A tryptophan, the first of an adjacent pair in a helix, marks one part of the binding site on mitochondrial inner membrane protease subunit 2 from Rhabditida. The rest is a largely nonpolar set of strands bordered by charged loops. The binder is a 126-residue nanobody, and residues are numbered sequentially along each chain, without an antibody numbering scheme.

Target sequence: MLRFAVRLTSGICVAVTAFDMIGHPAVVTGASMTPTLEGSDARWWHRDMVWLTPRRSRLPNVGDIITFVSPREPEKIHIKRVKALEGDIVKPRHRDELMLVPKGCCWMESDNPENAYDSNVYGPVSIGLMKSRATHIIWPPSRWKHL

Starting nanobody: QVQLQESGGGLVQAGGSLRLSCAASGSDYPFILMGWYRQAPGKEREFVAGISIDGGTDYADSVKGRFTISRDNAKNTVYLQMNSLKPEDTAVYYCAVNDNDIVPPGPWGEGSFNYWGQGTQVTVSS

This is the structural model for those sequences.
Amino acid sequence: MLRFAVRLTSGICVAVTAFDMIGHPAVVTGASMTPTLEGSDARWWHRDMVWLTPRRSRLPNVGDIITFVSPREPEKIHIKRVKALEGDIVKPRHRDELMLVPKGCCWMESDNPENAYDSNVYGPVSIGLMKSRATHIIWPPSRWKHL
Amino acid sequence: QVQLQESGGGLVQAGGSLRLSCAASGSDYPFILMGWYRQAPGKEREFVAGISIDGGTDYADSVKGRFTISRDNAKNTVYLQMNSLKPEDTAVYYCAVNDNDIVPPGPWGEGSFNYWGQGTQVTVSS
Repeated sequence: MLRFAVRLTSGICVAVTAFDMIGHPAVVTGASMTPTLEGSDARWWHRDMVWLTPRRSRLPNVGDIITFVSPREPEKIHIKRVKALEGDIVKPRHRDELMLVPKGCCWMESDNPENAYDSNVYGPVSIGLMKSRATHIIWPPSRWKHL
Repeated sequence: QVQLQESGGGLVQAGGSLRLSCAASGSDYPFILMGWYRQAPGKEREFVAGISIDGGTDYADSVKGRFTISRDNAKNTVYLQMNSLKPEDTAVYYCAVNDNDIVPPGPWGEGSFNYWGQGTQVTVSS
């Protein structure tokens, strides 16, 4: 009786925790977030797998790693880091002039300095294009960590 | 916008060879994953071969040793060299590419690709 009750209670707690963390796994592809996320290997099990959770807040934080629909190509999904929020001033890499991040937008950048297809190319990204936040690297086990 | 144009299909006798090409346009960057699928009449579309931007390859068991995938990153073009063709290779061959920064887990599933060509017919007569 007691052992069954403990197992049932533990199973309920795990289920509730899983519902609180609703999301899905995805495999990183490409080198834009290197070295934070590794995605260049052809073998999918050698690339980082991240846990993506739906955004529950409309306000992202600086440092968040976010998936979003490309401003230029609606079929393309990017994964980039939030570098600046609305109201912040940024200096785009290819320009000498400063820029104010507009209301409702964020400035998104690749972690890899040799991959520039980010806000330095297509400008600020509307919060409305953002889909998920990457919370963890969950595979491979040697790279497991909170992001 | 990304457009894919397959070429090189046709009619060939068993034991013969064909080379398929797929030129991708509308992207400023080389695609990370490129691949070929095929669909025979009355069958589901199946993976044939895939290649990553770093040159890593994978093949369906039914075509290993007979087919070779390659790519030209400067032309954003993927090729499929098909040798020792058999009548069961008869199908519509589809080019597929990925420029998403994330894909579903697992091997070369269709969810790994976000742009598809119209297909080119390959017919192998006995």

All structures and binding outcomes here are computed, and none has been checked by experiment. In the starting model, the nanobody's CDR3 pairs its backbone with the target's Val27, Thr29 and Ile77 and reaches the tryptophan, Trp44. CDR1 touches the target's Tyr117, and CDR2 touches Ala42. Each variant is built on, and compared with, the best design so far, called the working design. Substitutions are always in the nanobody.

The first variant, Y29F with D99Y, is predicted to strengthen binding. In CDR1, Tyr29 touches only the target's Tyr117, whereas Phe29 also packs against Arg72, Glu73, Lys76 and His78. In CDR3, Asp99 lies near the like-charged Glu73, whereas Tyr99 hydrogen-bonds to it and rests on Glu75 and Lys76. Better packing and relief of repulsion may both contribute, and the pair enters the working design.

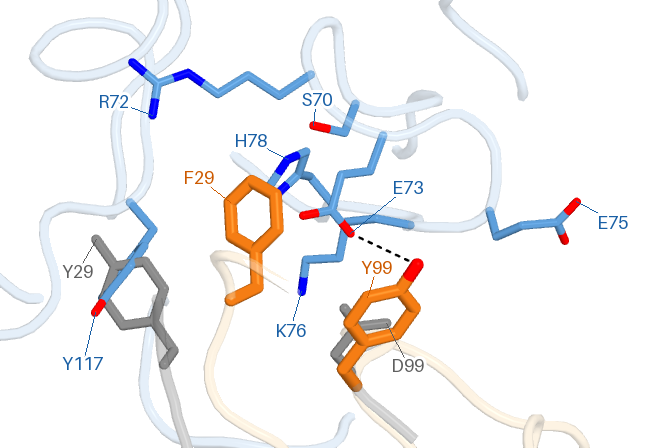
Y29F and D99Y near the target's Glu73, Lys76 and Tyr117, with old side chains gray, new ones orange and target residues blue. Throughout, dashed lines are the polar contacts of just the one model drawn; the text counts only contacts that most of the models share.

Combining D28Q with D101W is predicted to weaken binding severely. The variant cannot be placed reliably on the target, so its contacts are unknown. The likelier cause is the loss of CDR3's Asp101, which forms salt bridges with the target's Lys76 and Lys80 and hydrogen-bonds to the backbone of Ile79. A bulky, neutral tryptophan is a poor substitute, although an effect of Gln28 cannot be excluded.

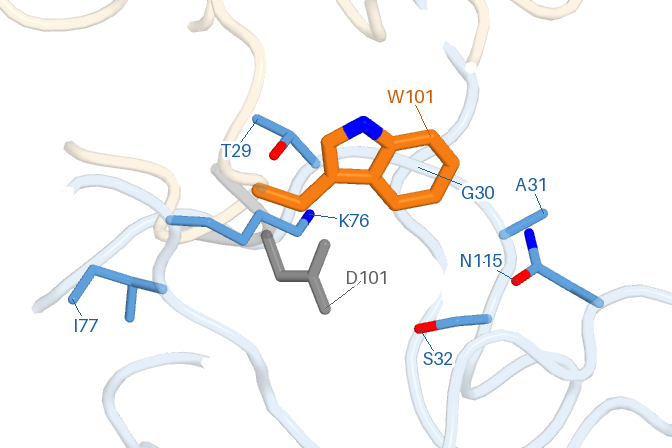
D101W laid onto the earlier design's pose, beside the target's Thr29, Lys76 and Ile77.

With I102L and P107T, both in CDR3, the nanobody is predicted to bind more weakly. Leu102 keeps isoleucine's contacts with the target's Ala26 and Thr67 but trades Ile77 for Val28 and Ile79, while Thr107 touches Trp44 as proline does. The contacts offer no clear reason for the decline.

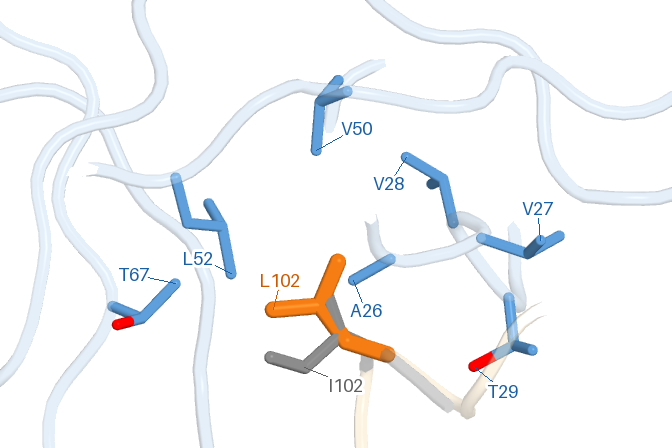
I102L among the target's Ala26, Val28 and Thr67.

D28I together with P107G is predicted to stabilize the complex. Ile28 removes a CDR1 negative charge near the target's Glu73, keeps the backbone hydrogen bond to it and adds packing on Arg72. Gly107 only grazes Trp44. Charge relief is a plausible explanation, though glycine's flexibility could also help. Both substitutions are carried forward.

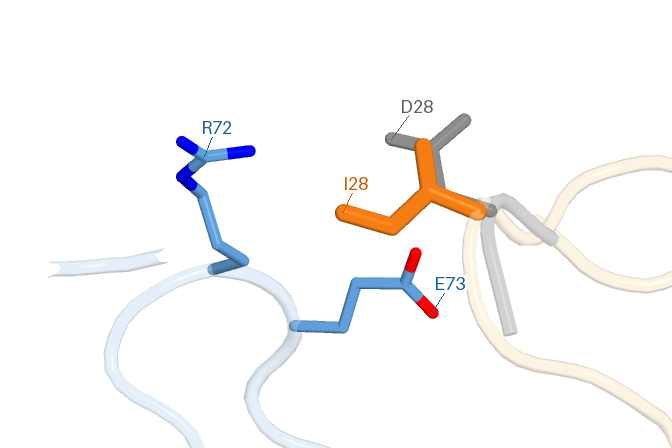
D28I beside the target's Arg72 and Glu73.

V103S, made alone, is predicted to weaken binding. This CDR3 position keeps its backbone pairing with the target's Val27, but valine's packing on Val27 and Thr29 gives way to a serine hydrogen bond with Thr29. The nanobody's Asn100 and Asp101 also lose backbone bonds to Thr29. A nonpolar side chain appears to suit this surface better.

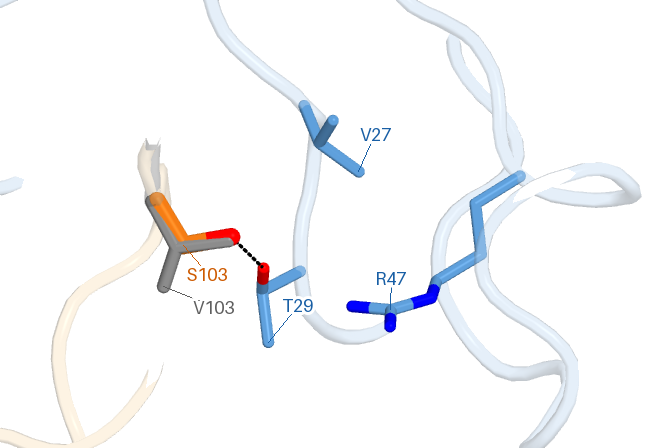
V103S next to the target's Val27 and Thr29.

The variant carrying I32P and D101E is predicted to bind much more weakly. Pro32 in CDR1 preserves isoleucine's contacts with the target's Thr29 and Gly30. Glu101 keeps the Lys80 salt bridge and reaches Ser32, but loses the bridge to Lys76, and CDR1 loses hydrogen bonds to Glu73. The longer acid may fit poorly, or proline may distort CDR1.

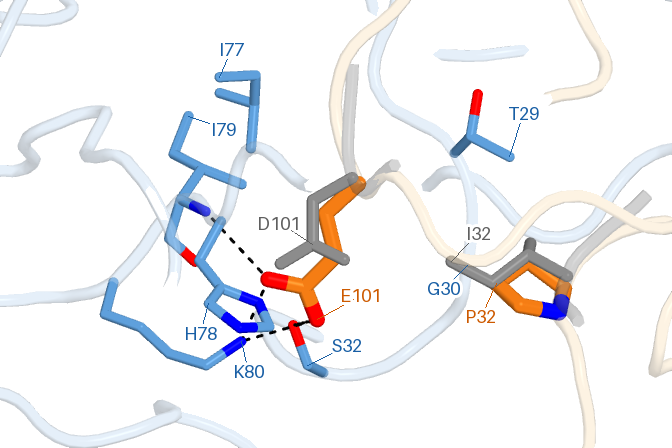
D101E and I32P with the target's Thr29, Gly30, Ser32 and Lys80.

Pairing F29L with G56Y is predicted to destabilize the complex greatly. Phe29 packs against the target's Arg72, Glu73, Lys76, His78, Tyr117 and Tyr122, of which Leu29 retains only Tyr117, and neighbouring CDR1 contacts disappear too. In CDR2, Tyr56 adds packing on Asp41, Ala42 and Arg43, where glycine offers almost none. Losing the ring at position 29 probably outweighs that addition, though the tyrosine is not tested alone.

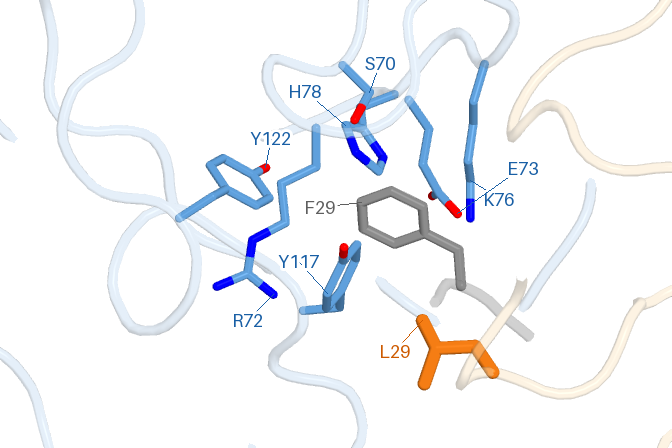
F29L among the target's Arg72, Lys76, His78, Tyr117 and Tyr122.

With G56S alone, the nanobody is predicted to bind more tightly. Where glycine merely brushes the target's Ala42, serine hydrogen-bonds to its backbone and packs on Asp41. The nanobody's Asp58 also comes into contact with Arg43. A small hydroxyl side chain seems well matched to this loop's available backbone, and Ser56 joins the working design.

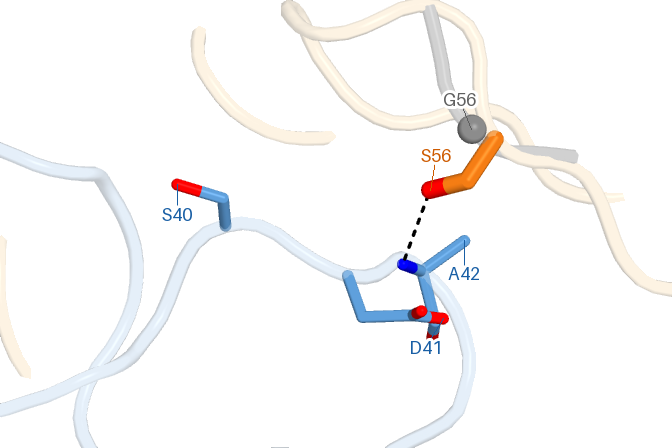
G56S against the target's Ser40, Asp41 and Ala42.

N100S and Y115G, both in CDR3, are together predicted to weaken binding sharply. Ser100 keeps asparagine's interactions with the target's Ile77 but loses a backbone bond to Thr29. Gly115 gives up tyrosine's packing on Glu75, and the nanobody's Tyr99 no longer hydrogen-bonds to Glu73. Tyr115 may help hold CDR3 against this acidic loop, but either substitution could be responsible.

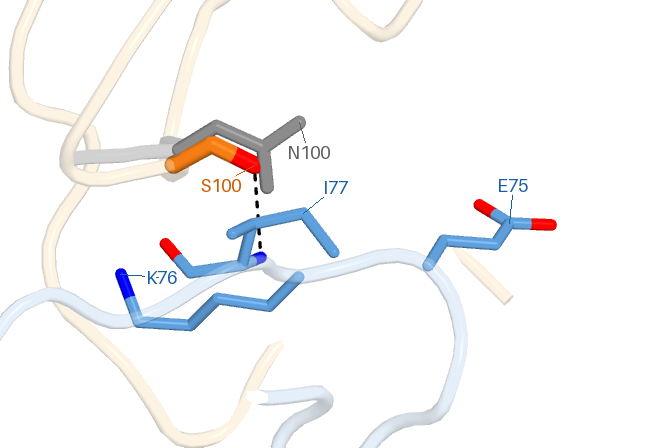
N100S near the target's Glu75, Lys76 and Ile77.

Introducing S27N with P105Y is predicted to destabilize the complex. Asn27 fails to keep serine's hydrogen bond to the target's Glu73, and the adjacent Ile28 loses its hold on Arg72 and Glu73. In CDR3, Tyr105 retains proline's contacts with Pro25 and Met49 and adds Trp44. The loosened CDR1 is the more evident cost, though proline's rigidity may also be missed.

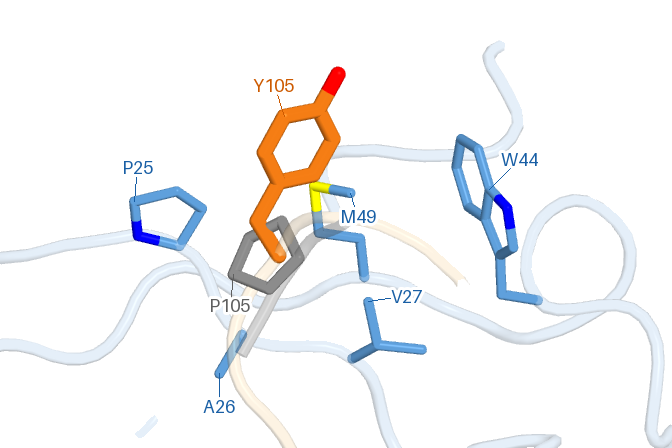
P105Y beside the target's Pro25, Trp44 and Met49.

G50P is predicted to leave binding essentially unchanged. Proline in CDR2 packs on the target's Ala42, which glycine scarcely reaches, and the nanobody's Trp108 gains contact with Trp45. However, several CDR3 contacts with Thr29 are lost. These effects may cancel, and the working design keeps Gly50.

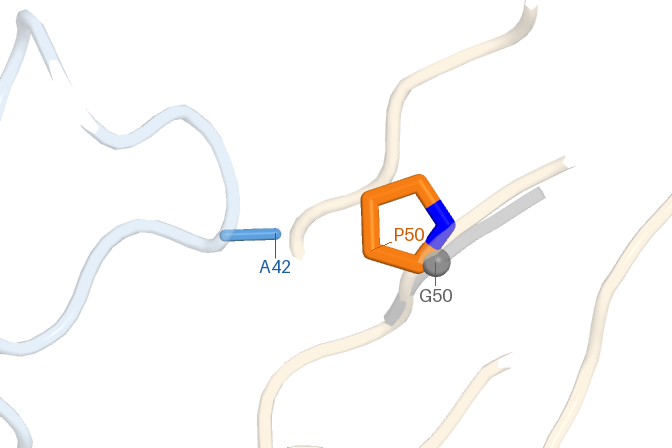
G50P next to the target's Ala42.

The variant with D58N is predicted to bind more weakly. Asp58 in CDR2 rests against the target's Arg43, whereas Asn58 makes no lasting contact. Since the two side chains are nearly the same shape, attraction between the acid and the arginine is a reasonable explanation, although no salt bridge is modelled.

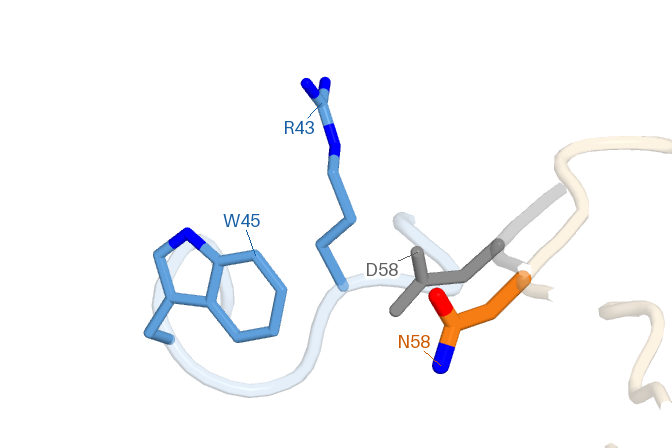
D58N near the target's Arg43 and Trp45.

A large weakening of binding is predicted for S56V with T57M. Val56 packs on the target's Asp41 and Ala42 but lacks the hydroxyl that bonds to the Ala42 backbone. Met57, like the threonine it replaces, hardly meets the target. The lost bond fits the earlier result for serine, but methionine could also disturb CDR2.

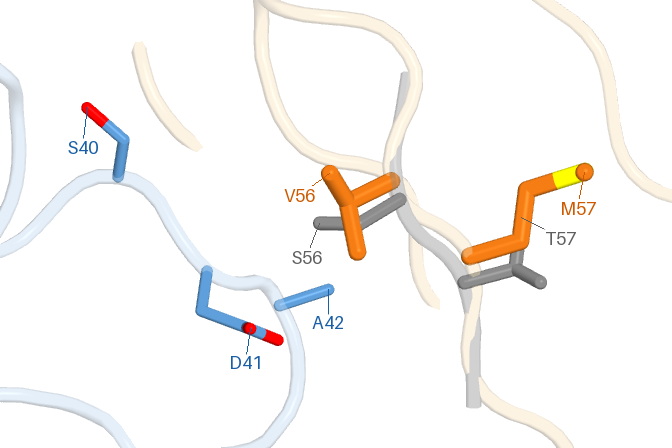
S56V and T57M along the target's Ser40, Asp41 and Ala42.

S56G and Y99D, which restore two starting residues, are predicted to destabilize the complex substantially. Gly56 loses hold of the target's Asp41 and Ala42. Asp99 again sets a negative charge near Glu73, and the nanobody's Ser27 and Ile28 lose their hydrogen bonds to that glutamate. Both reversions probably contribute.

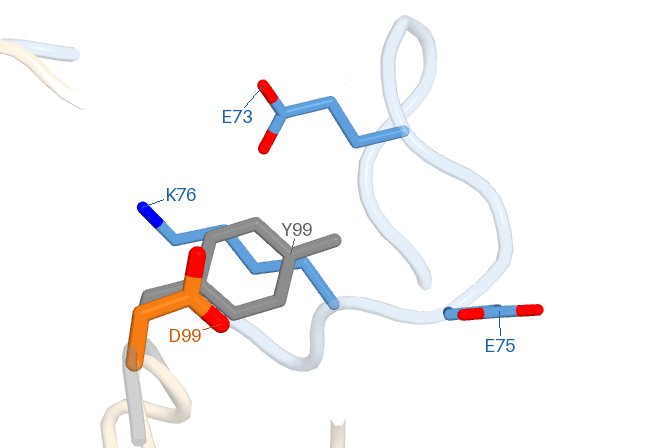
Y99D beside the target's Glu73, Glu75 and Lys76.

With Y99G and D101E, the nanobody is predicted to bind far more weakly. Gly99 surrenders tyrosine's contacts with the target's Glu73 and Glu75 and only skims Lys76. Glu101 gains hydrogen bonds to Ser32 and His78 but again lacks the Lys76 salt bridge. Its presence in two poorly performing variants suggests that length matters at position 101, though neither isolates it.

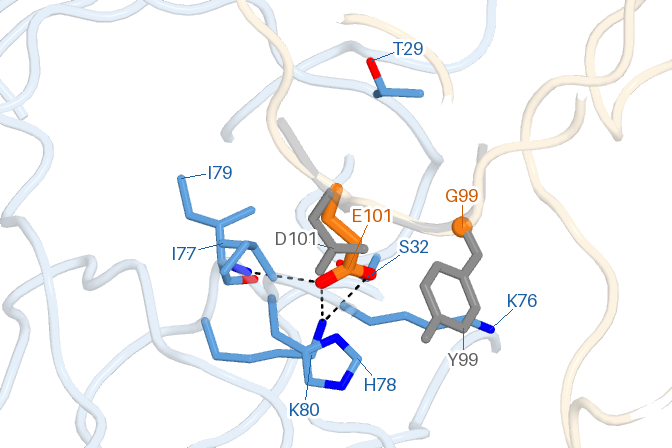
D101E and Y99G with the target's Ser32, Lys76, His78 and Lys80.

Y99R with N114Q is predicted to make little difference to binding. Arg99 forms salt bridges with the target's Glu73 and Glu75 and keeps tyrosine's contacts with Lys76. Gln114 hydrogen-bonds to the Glu75 backbone, where asparagine makes only glancing contact. Charge pairing may simply replace what the ring provides, perhaps because exposed salt bridges compete with water. The working design stands.

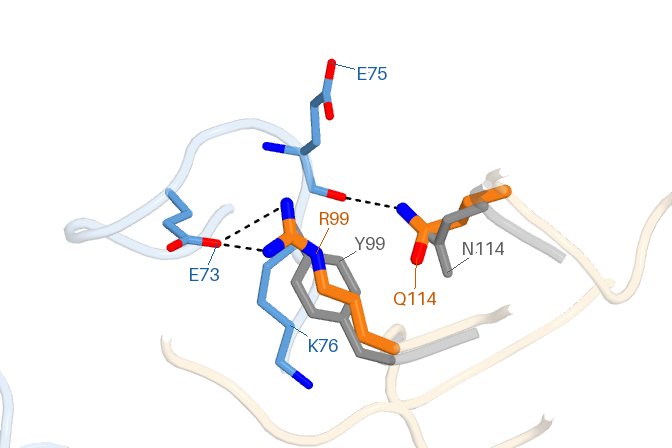
Y99R and N114Q near the target's Glu73, Glu75 and Lys76.

The best design overall is the one reached with G56S. It carries D28I, Y29F, G56S, D99Y and P107G, has a confidently modelled interface, and is predicted to bind much more tightly than the starting nanobody.

Final nanobody: QVQLQESGGGLVQAGGSLRLSCAASGSIFPFILMGWYRQAPGKEREFVAGISIDGSTDYADSVKGRFTISRDNAKNTVYLQMNSLKPEDTAVYYCAVNYNDIVPPGGWGEGSFNYWGQGTQVTVSS

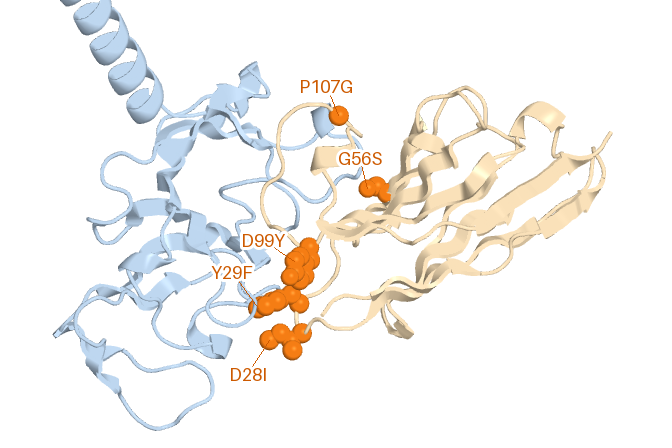
The final complex, with the target pale blue, the nanobody pale orange and side chains that differ from the start as orange spheres.

Against this target, the predictions favor a CDR3 that pairs its backbone with the target's Val27, Thr29 and Ile77. They favor aspartate at nanobody position 101, bridging Lys76 and Lys80, followed by nonpolar Ile102 and Val103 on the strands. Around the target's Glu73, they favor phenylalanine at nanobody position 29, isoleucine at 28 and a large hydrogen-bond donor at 99, either tyrosine or arginine, with Ser27 and Tyr115 retained. On the target loop from Asp41 to Arg43, they favor the nanobody's Ser56 and an acidic Asp58.

The predictions argue against acids at nanobody positions 28 and 99, a longer or bulkier residue at 101, serine at 103, and losing the ring at 29 or the hydroxyl at 56. The evidence is most direct for positions 56, 58 and 103, where single substitutions change the outcome, while the other preferences are inferred from pairs.